# Side-chain changes in a minibinder against Cas2

The binder covered one face of a helix, along with a few neighbouring residues, on the CRISPR-associated endonuclease Cas2 from Betaproteobacteria. On this surface, small alanines and a leucine lay among polar and charged side chains.

Target sequence: MTTTRPRLTRWHIAYDIADPRRLRRVERALAAVGERVHNSLFVCELSAAELSALQTRLDERIDAGADVLRYTPLCRRDEARLRHLGRSASPDRADAWIV

Starting binder, 78 residues: SSEELLASMTPEQRQMVADIQALLPKFDKKIIVKFLKNNYPNEFKSEKQIKRLVKLLFKNKAKTAEEIYKLYLQVVNQ

Predicted starting complex, target first:
């Protein structure tokens, strides 16, 4: 019997939410399964089932006419490039405090 | 036996059980019900069976494929 094992994919989830209350709900839902890496940007490591469940959860929390969600899968090469760019190109509030 | 039980699953049932196993630690009952309704409608006779399964999964704190599949069989064989 072949054993089925979930494969995880790293996902880049970007959002533009017009309403502050909906924004908080979306960010809380993303924080439960991932990590914020930029304003309006999370990285989540998800199986296909987990992604589907997250999409359902987020769809319930947004206004489709006003809000935008974008899901982009990352490969290992893109992940390394993303981490480099985030450090140098991010409007990182932590960098402002350090200085 | 556990091996016989798990070996009796169809490929669709194996994937469903694996998906439930992945979702249980991270998602609530409502989301898992919707997931099963949307992705595995042919494994149930009704949404009522799906809701009953999910309720039992949480009540029994099911974690393993065997625990999940046993509860599934209990629900669909009634």
């Amino acid at each position: 019997m072949t054993t089925t094992r979930p494969r995880l994919t790293r996902w880049h989830i970007a959002y533009d939410i017009a309403d502050p209350r909906r924004l908080r709900r979306v960010e809380r839902a993303l924080a439960a399964v991932g990590e914020r890496v930029h304003n309006s940007l999370f990285v989540c490591e998800l199986s296909a089932a987990e992604l589907s469940a997250l999409q359902t959860r987020l769809d319930e929390r947004i206004d489709a006419g006003a809000d935008v969600l974008r899901y982009t899968p990352l490969c290992r090469r893109d992940e390394a490039r993303l981490r480099h760019l985030g450090r140098s190109a991010s409007p990182d509030r932590a960098d402002a405090w350090i200085v | 036996s556990s091996e016989e039980l798990l070996a009796s699953m169809t490929p669709e049932q194996r994937q469903m059980v694996a998906d439930i196993q992945a979702l249980l630690p991270k998602f609530d009952k409502k989301i898992i019900v919707k997931f099963l309704k949307n992705n595995y409608p042919n494994e149930f006779k009704s949404e009522k069976q799906i809701k009953r399964l999910v309720k039992l999964l949480f009540k029994n704190k099911a974690k393993t494929a065997e625990e999940i599949y046993k509860l599934y069989l209990q629900v669909v064989n009634q």

All structures and binding effects here were predicted by computation, with nothing measured experimentally.

The binder initially met the target through its second and third helices and the loop between them. Each step changed the template, meaning the best design so far. Changes always refer to binder residues.

## 1. Lys26Leu

Lys26, in the loop, lay against target Glu50 and formed a salt bridge with it, while its backbone hydrogen-bonded to target Arg57. With leucine there, computed binding went down. The binder could no longer be placed reliably, probably because leucine cannot pair with the glutamate's charge.

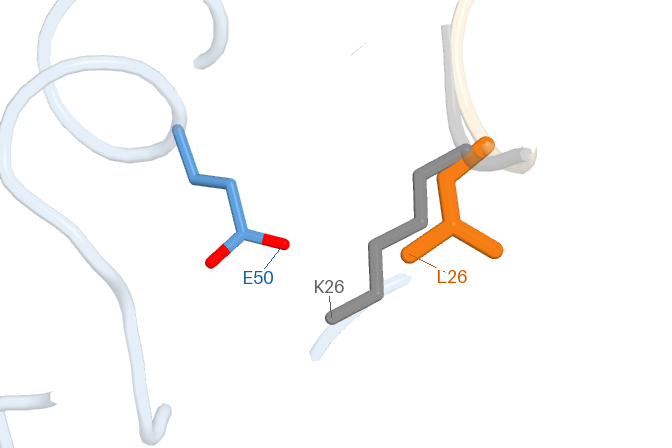
Lys26Leu overlaid on the earlier pose near target Glu50, with the old side chain gray, the new one orange and the target blue. Only one of the repeated predictions is pictured each time, with dashes for its possible hydrogen bonds; the text follows the consensus of the predictions, so the two can differ.

## 2. Ala7Glu + Ile31Thr

Ala7 in helix 1 had no steady target contact, whereas Ile31 in helix 3 rested on target Ala53, Thr56 and Arg57. Computed binding went down, and no dependable pose emerged. Reduced packing from the smaller threonine was a plausible cause, though the pair left that unproven.

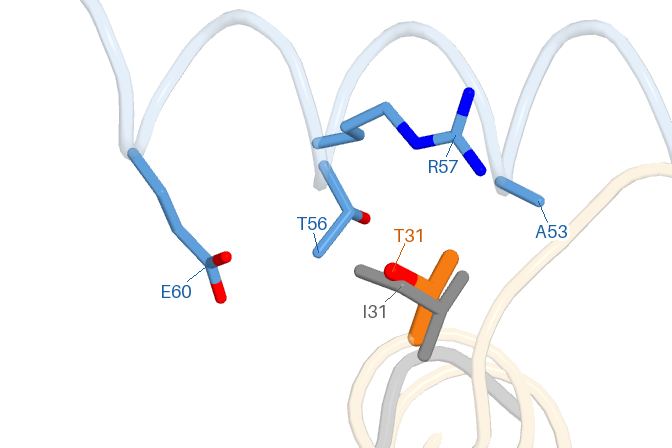
Ile31Thr beside target Ala53, Thr56, Arg57 and Glu60.

## 3. Leu23Tyr + Phe35Ser

Leu23 in helix 2 touched target Ala49 and Glu50, and Phe35 in helix 3 covered target Ala49 and Ser52. The pair sent computed binding down and left the binder's placement uncertain. Tyrosine may have crowded this patch, or serine may have left it uncovered.

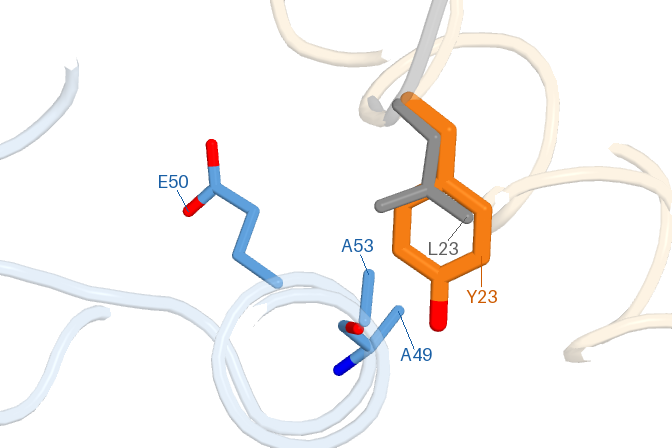
Leu23Tyr on the earlier pose, with target Ala49, Glu50 and Ala53.

## 4. Ala18Ser + Ile31Glu

Ala18 in helix 2 only grazed target Thr4, while Ile31 sat against target Ala53, Thr56 and Arg57. Computed binding went up sharply, and this design became the template.

Ser18 hydrogen-bonded to the backbone of target Thr4, and Glu31 lay along target Arg57 in a salt bridge. Binder Lys26 stopped packing against target Glu50. Giving the arginine an opposite charge probably helped, but the two changes shared the credit.

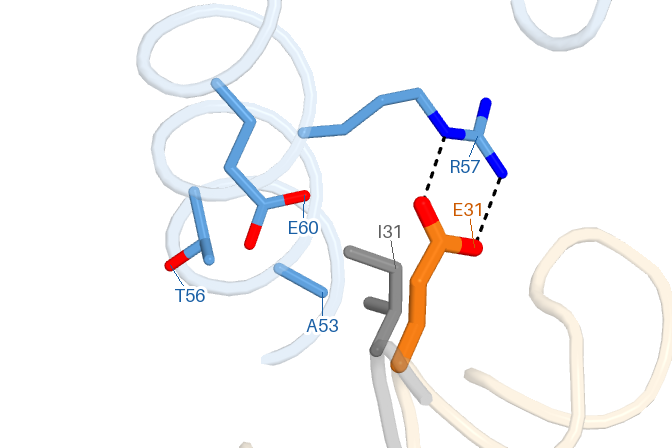
Ile31Glu among target Ala53, Thr56, Arg57 and Glu60.

## 5. Lys26Trp + Phe27His

Lys26 now touched target Val33, besides bonding to Glu50 and Arg57. Its loop neighbour Phe27 nestled among target Glu50, Ala53, Leu54 and Arg57. Replacing both drove computed binding far down, with no trustworthy pose. Tryptophan removed a charge and histidine made the ring more polar, and either could have unseated the loop.

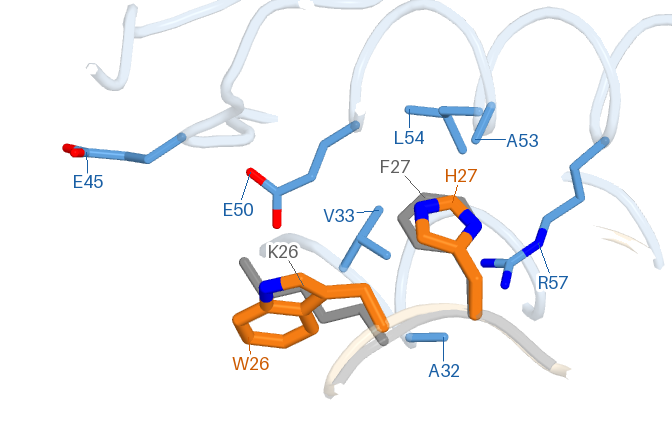
Lys26Trp + Phe27His on the earlier pose, near target Val33, Glu50, Ala53, Leu54 and Arg57.

## 6. Asn38Arg + Glu43Gln

Neither Asn38 in helix 3 nor Glu43 in the following loop had a consistent target partner. Computed binding went up, so both changes joined the template.

Arg38 hydrogen-bonded to target Ser52 and Thr56, while binder Lys34 lost its packing against that threonine. Gln43 still had no steady contact. Arginine's longer reach was the likelier explanation, although removing a negative charge at position 43 could have contributed.

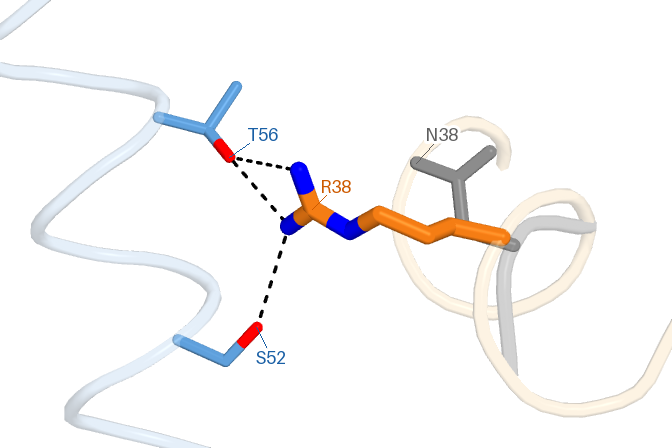
Asn38Arg with target Ser52 and Thr56.

## 7. Glu31Thr

Glu31 leaned on target Arg57 and paired with its charge. This single change took computed binding steeply down, and the pose became unreliable. Threonine probably offered neither glutamate's salt bridge nor the nonpolar bulk of the original isoleucine.

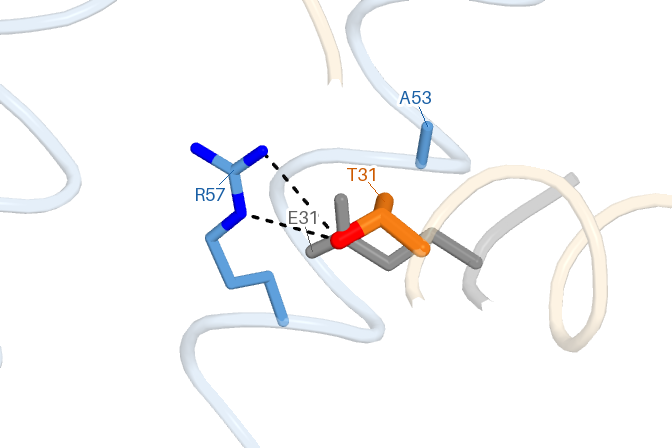
Glu31Thr next to target Ala53 and Arg57.

## 8. Lys26Arg

Lys26 contacted target Val33 and bonded through its own backbone to target Arg57. Computed binding went up with arginine, which was carried forward.

Arg26 kept those contacts and formed the salt bridge to target Glu50 that lysine had also shown in earlier models. What was new was hydrogen bonding to the backbone of target Val33 and Glu45. The broad guanidinium group likely served backbone carbonyls and a carboxylate at once, which is harder for lysine's amine.

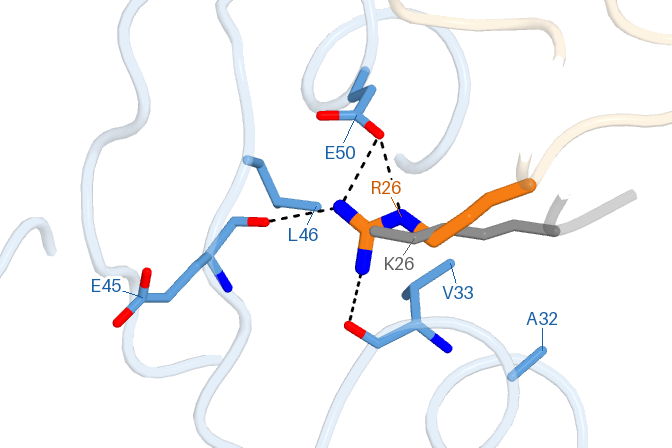
Lys26Arg with target Ala32, Val33, Glu45, Leu46 and Glu50.

## 9. Ser18Ala + Arg26Lys

Ser18 by now only brushed target Pro6, while Arg26 engaged target Val33, Glu45, Glu50 and Arg57. When both reverted, computed binding went down.

Lys26 kept the salt bridge but lacked the bonds to the target backbone. Ala18 had no steady contact, and binder Phe35 lost touch with target Ser52. Given step 8, losing arginine probably explained at least part of the drop.

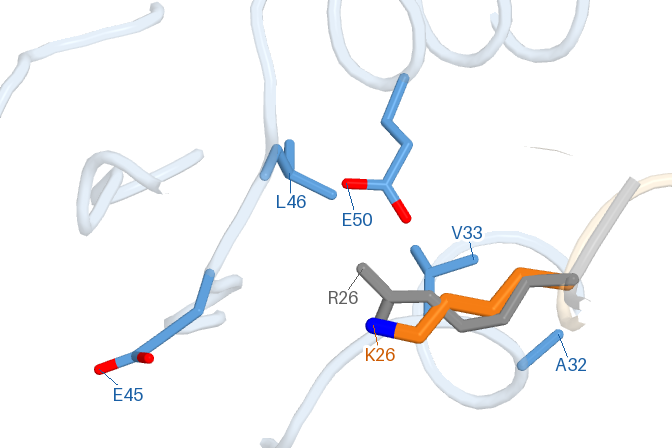
Arg26Lys near target Val33, Glu45 and Glu50.

## 10. Glu3Gln + Ala22Arg

Glu3 in helix 1 had marginal contact with target Met1, as did Ala22 in helix 2 with target Pro6, Ser47 and Glu50. Computed binding went a long way down.

Gln3 had no steady partner, yet Arg22 packed against target Pro6 and Leu8 and formed a salt bridge with Glu50. Binder Arg26 also gained packing on that glutamate. These added contacts did not explain the loss.

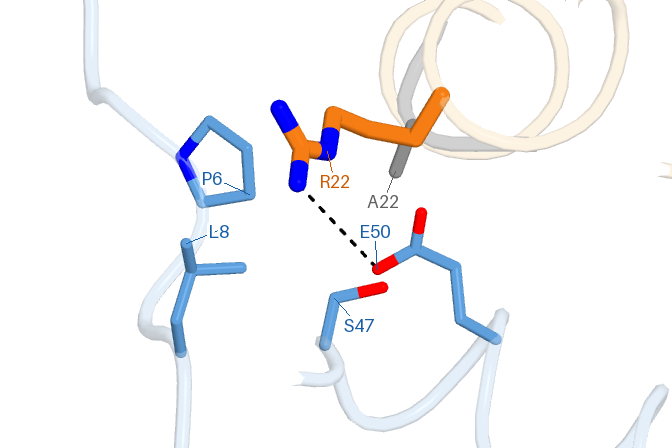
Ala22Arg with target Pro6, Leu8, Ser47 and Glu50.

## 11. Ala7Leu + Phe27Ala

Ala7 made no lasting contact, while Phe27 lay among target Glu50, Ala53, Leu54 and Arg57. Computed binding went down heavily, and no convincing complex was predicted. Removing the ring, which would leave a gap in the interface, was the more likely cause.

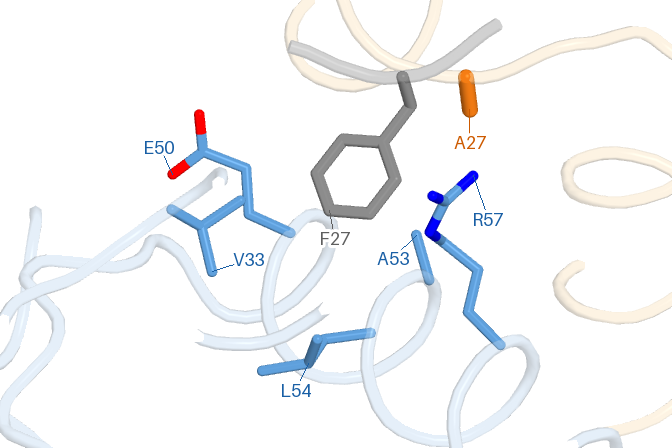
Phe27Ala with target Val33, Glu50, Ala53, Leu54 and Arg57.

## 12. Phe27Leu

Here Phe27 alone was changed, in the same seat between target Glu50 and Arg57. Leucine brought computed binding far down and left the pose in doubt. Hydrophobic character was apparently not enough without phenylalanine's size and flat shape.

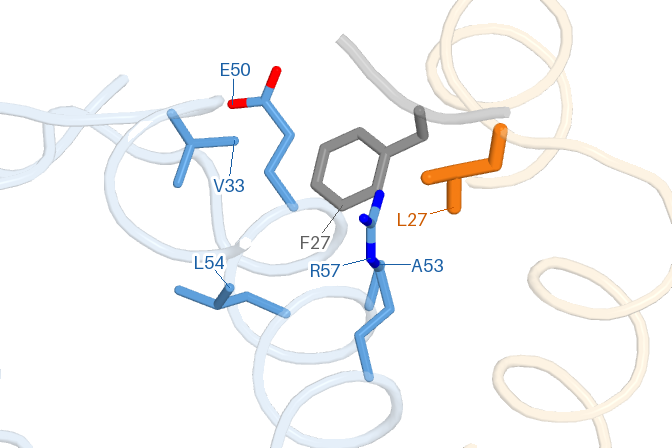
Phe27Leu among target Val33, Glu50, Ala53, Leu54 and Arg57.

## 13. Arg26Ser

Arg26 linked the loop to target Glu50 and Arg57 and to the backbone of Val33 and Glu45. Computed binding went down sharply, with no reliable placement. Short, neutral serine presumably could neither reach the target backbone nor replace the salt bridge.

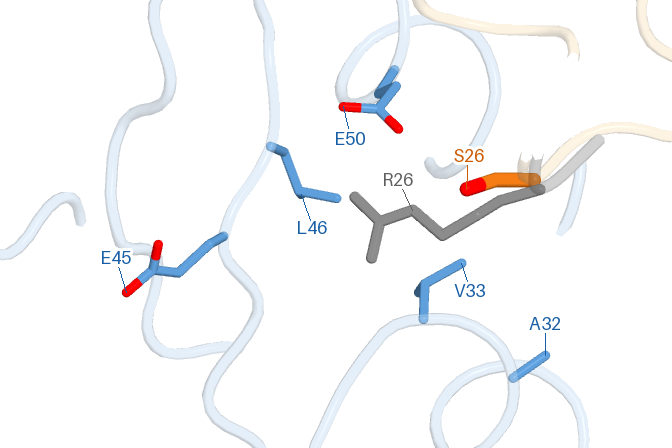
Arg26Ser on the earlier pose, near target Val33, Glu45 and Glu50.

## 14. Phe27Trp + Arg38Trp

Phe27 covered the patch around target Ala53 and Leu54, and Arg38 bonded to target Ser52 and Thr56. With tryptophan at both positions, computed binding went far down and the pose was unresolved. The larger ring may have overfilled the Phe27 site, or losing arginine's hydrogen bonds may have hurt.

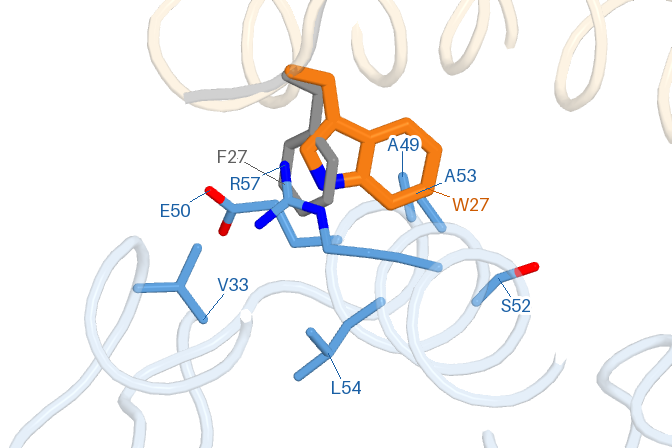
Phe27Trp on the earlier pose, near target Glu50, Ala53, Leu54 and Arg57.

## 15. Phe27Leu + Arg38Ile

Aliphatic side chains replaced the same ring over target Ala53 and the same arginine at target Ser52 and Thr56. Computed binding went down by a wide margin, without a dependable pose. Phe27Leu had done this alone in step 12, so the effect of isoleucine could not be judged.

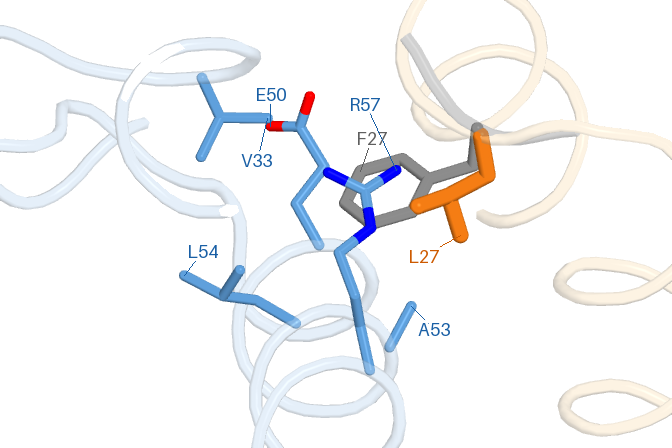
Phe27Leu on the earlier pose, with target Val33, Glu50, Ala53, Leu54 and Arg57.

## 16. Asp19Phe + Ala22Ile

In helix 2, Asp19 rested on target Ala49, and Ala22 skimmed target Pro6, Ser47 and Glu50. These changes pushed computed binding steeply down, and the binder had no clear position. Both this step and step 10 enlarged residue 22, hinting at limited room, but neither isolated it.

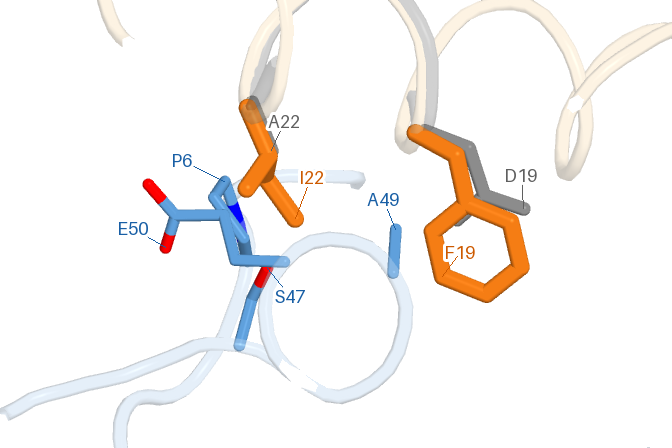
Asp19Phe + Ala22Ile on the earlier pose, with target Pro6, Ser47, Ala49 and Glu50.

## 17. Leu23Ala + Phe35Leu

Leu23 and Phe35 shared target Ala49 and also touched target Glu50 and Ser52, respectively. Computed binding went down markedly, leaving no credible pose. Shrinking both probably thinned the nonpolar cover over the target helix, and may have loosened the binder's own packing.

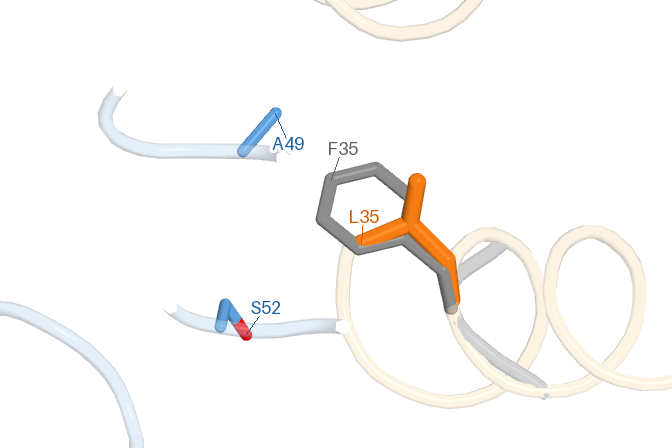
Phe35Leu on the earlier pose, beside target Ala49 and Ser52.

## 18. Arg26Lys + Arg38Asn

Arg26 held target Val33, Glu45, Glu50 and Arg57, while Arg38 reached target Ser52 and Thr56. Restoring the starting residues moved computed binding down. Lys26 retained the salt bridge but not the bonds to the target backbone, and Asn38 found no steady partner. The missing hydrogen bonds were the likely reason.

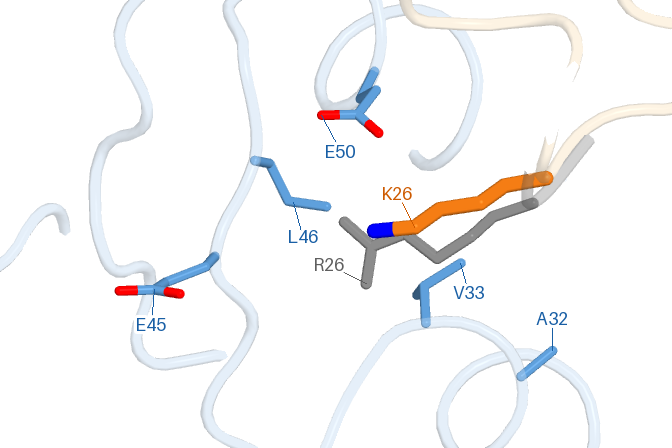
Arg26Lys with target Ala32, Val33, Glu45, Leu46 and Glu50.

## The best design and what the target wants

The best design was the template from step 8, carrying Ala18Ser + Lys26Arg + Ile31Glu + Asn38Arg + Glu43Gln. Its computed binding was far above that of the start, and its interface was predicted with confidence.

Final binder: SSEELLASMTPEQRQMVSDIQALLPRFDKKEIVKFLKRNYPNQFKSEKQIKRLVKLLFKNKAKTAEEIYKLYLQVVNQ

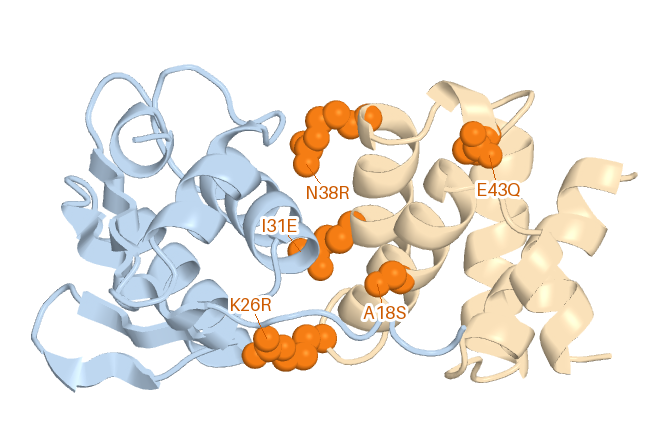
The whole final complex, with the target pale blue, the binder pale orange and side chains that differ from the start as orange spheres.

The predictions favored a nonpolar centre ringed by polar partners. At the centre, binder Phe27 lay over target Ala53 and Leu54, with binder Leu23 and Phe35 covering target Ala49, although those two were only changed together. Position 26 did best with a long, positive side chain, preferably arginine, to reach target Glu50 and the backbone of Val33 and Glu45. Glutamate at 31 suited target Arg57, and arginine at 38 appeared to suit target Ser52 and Thr56, judging from paired changes. Binder Asp19 on target Ala49 and binder Lys34 on target Glu60 completed the interface.

The predictions argued against replacing Phe27, putting a neutral residue at 26, using threonine at 31, or shrinking Leu23 and Phe35 together. More tentatively, they favored keeping position 22 small, even when a larger residue added contacts.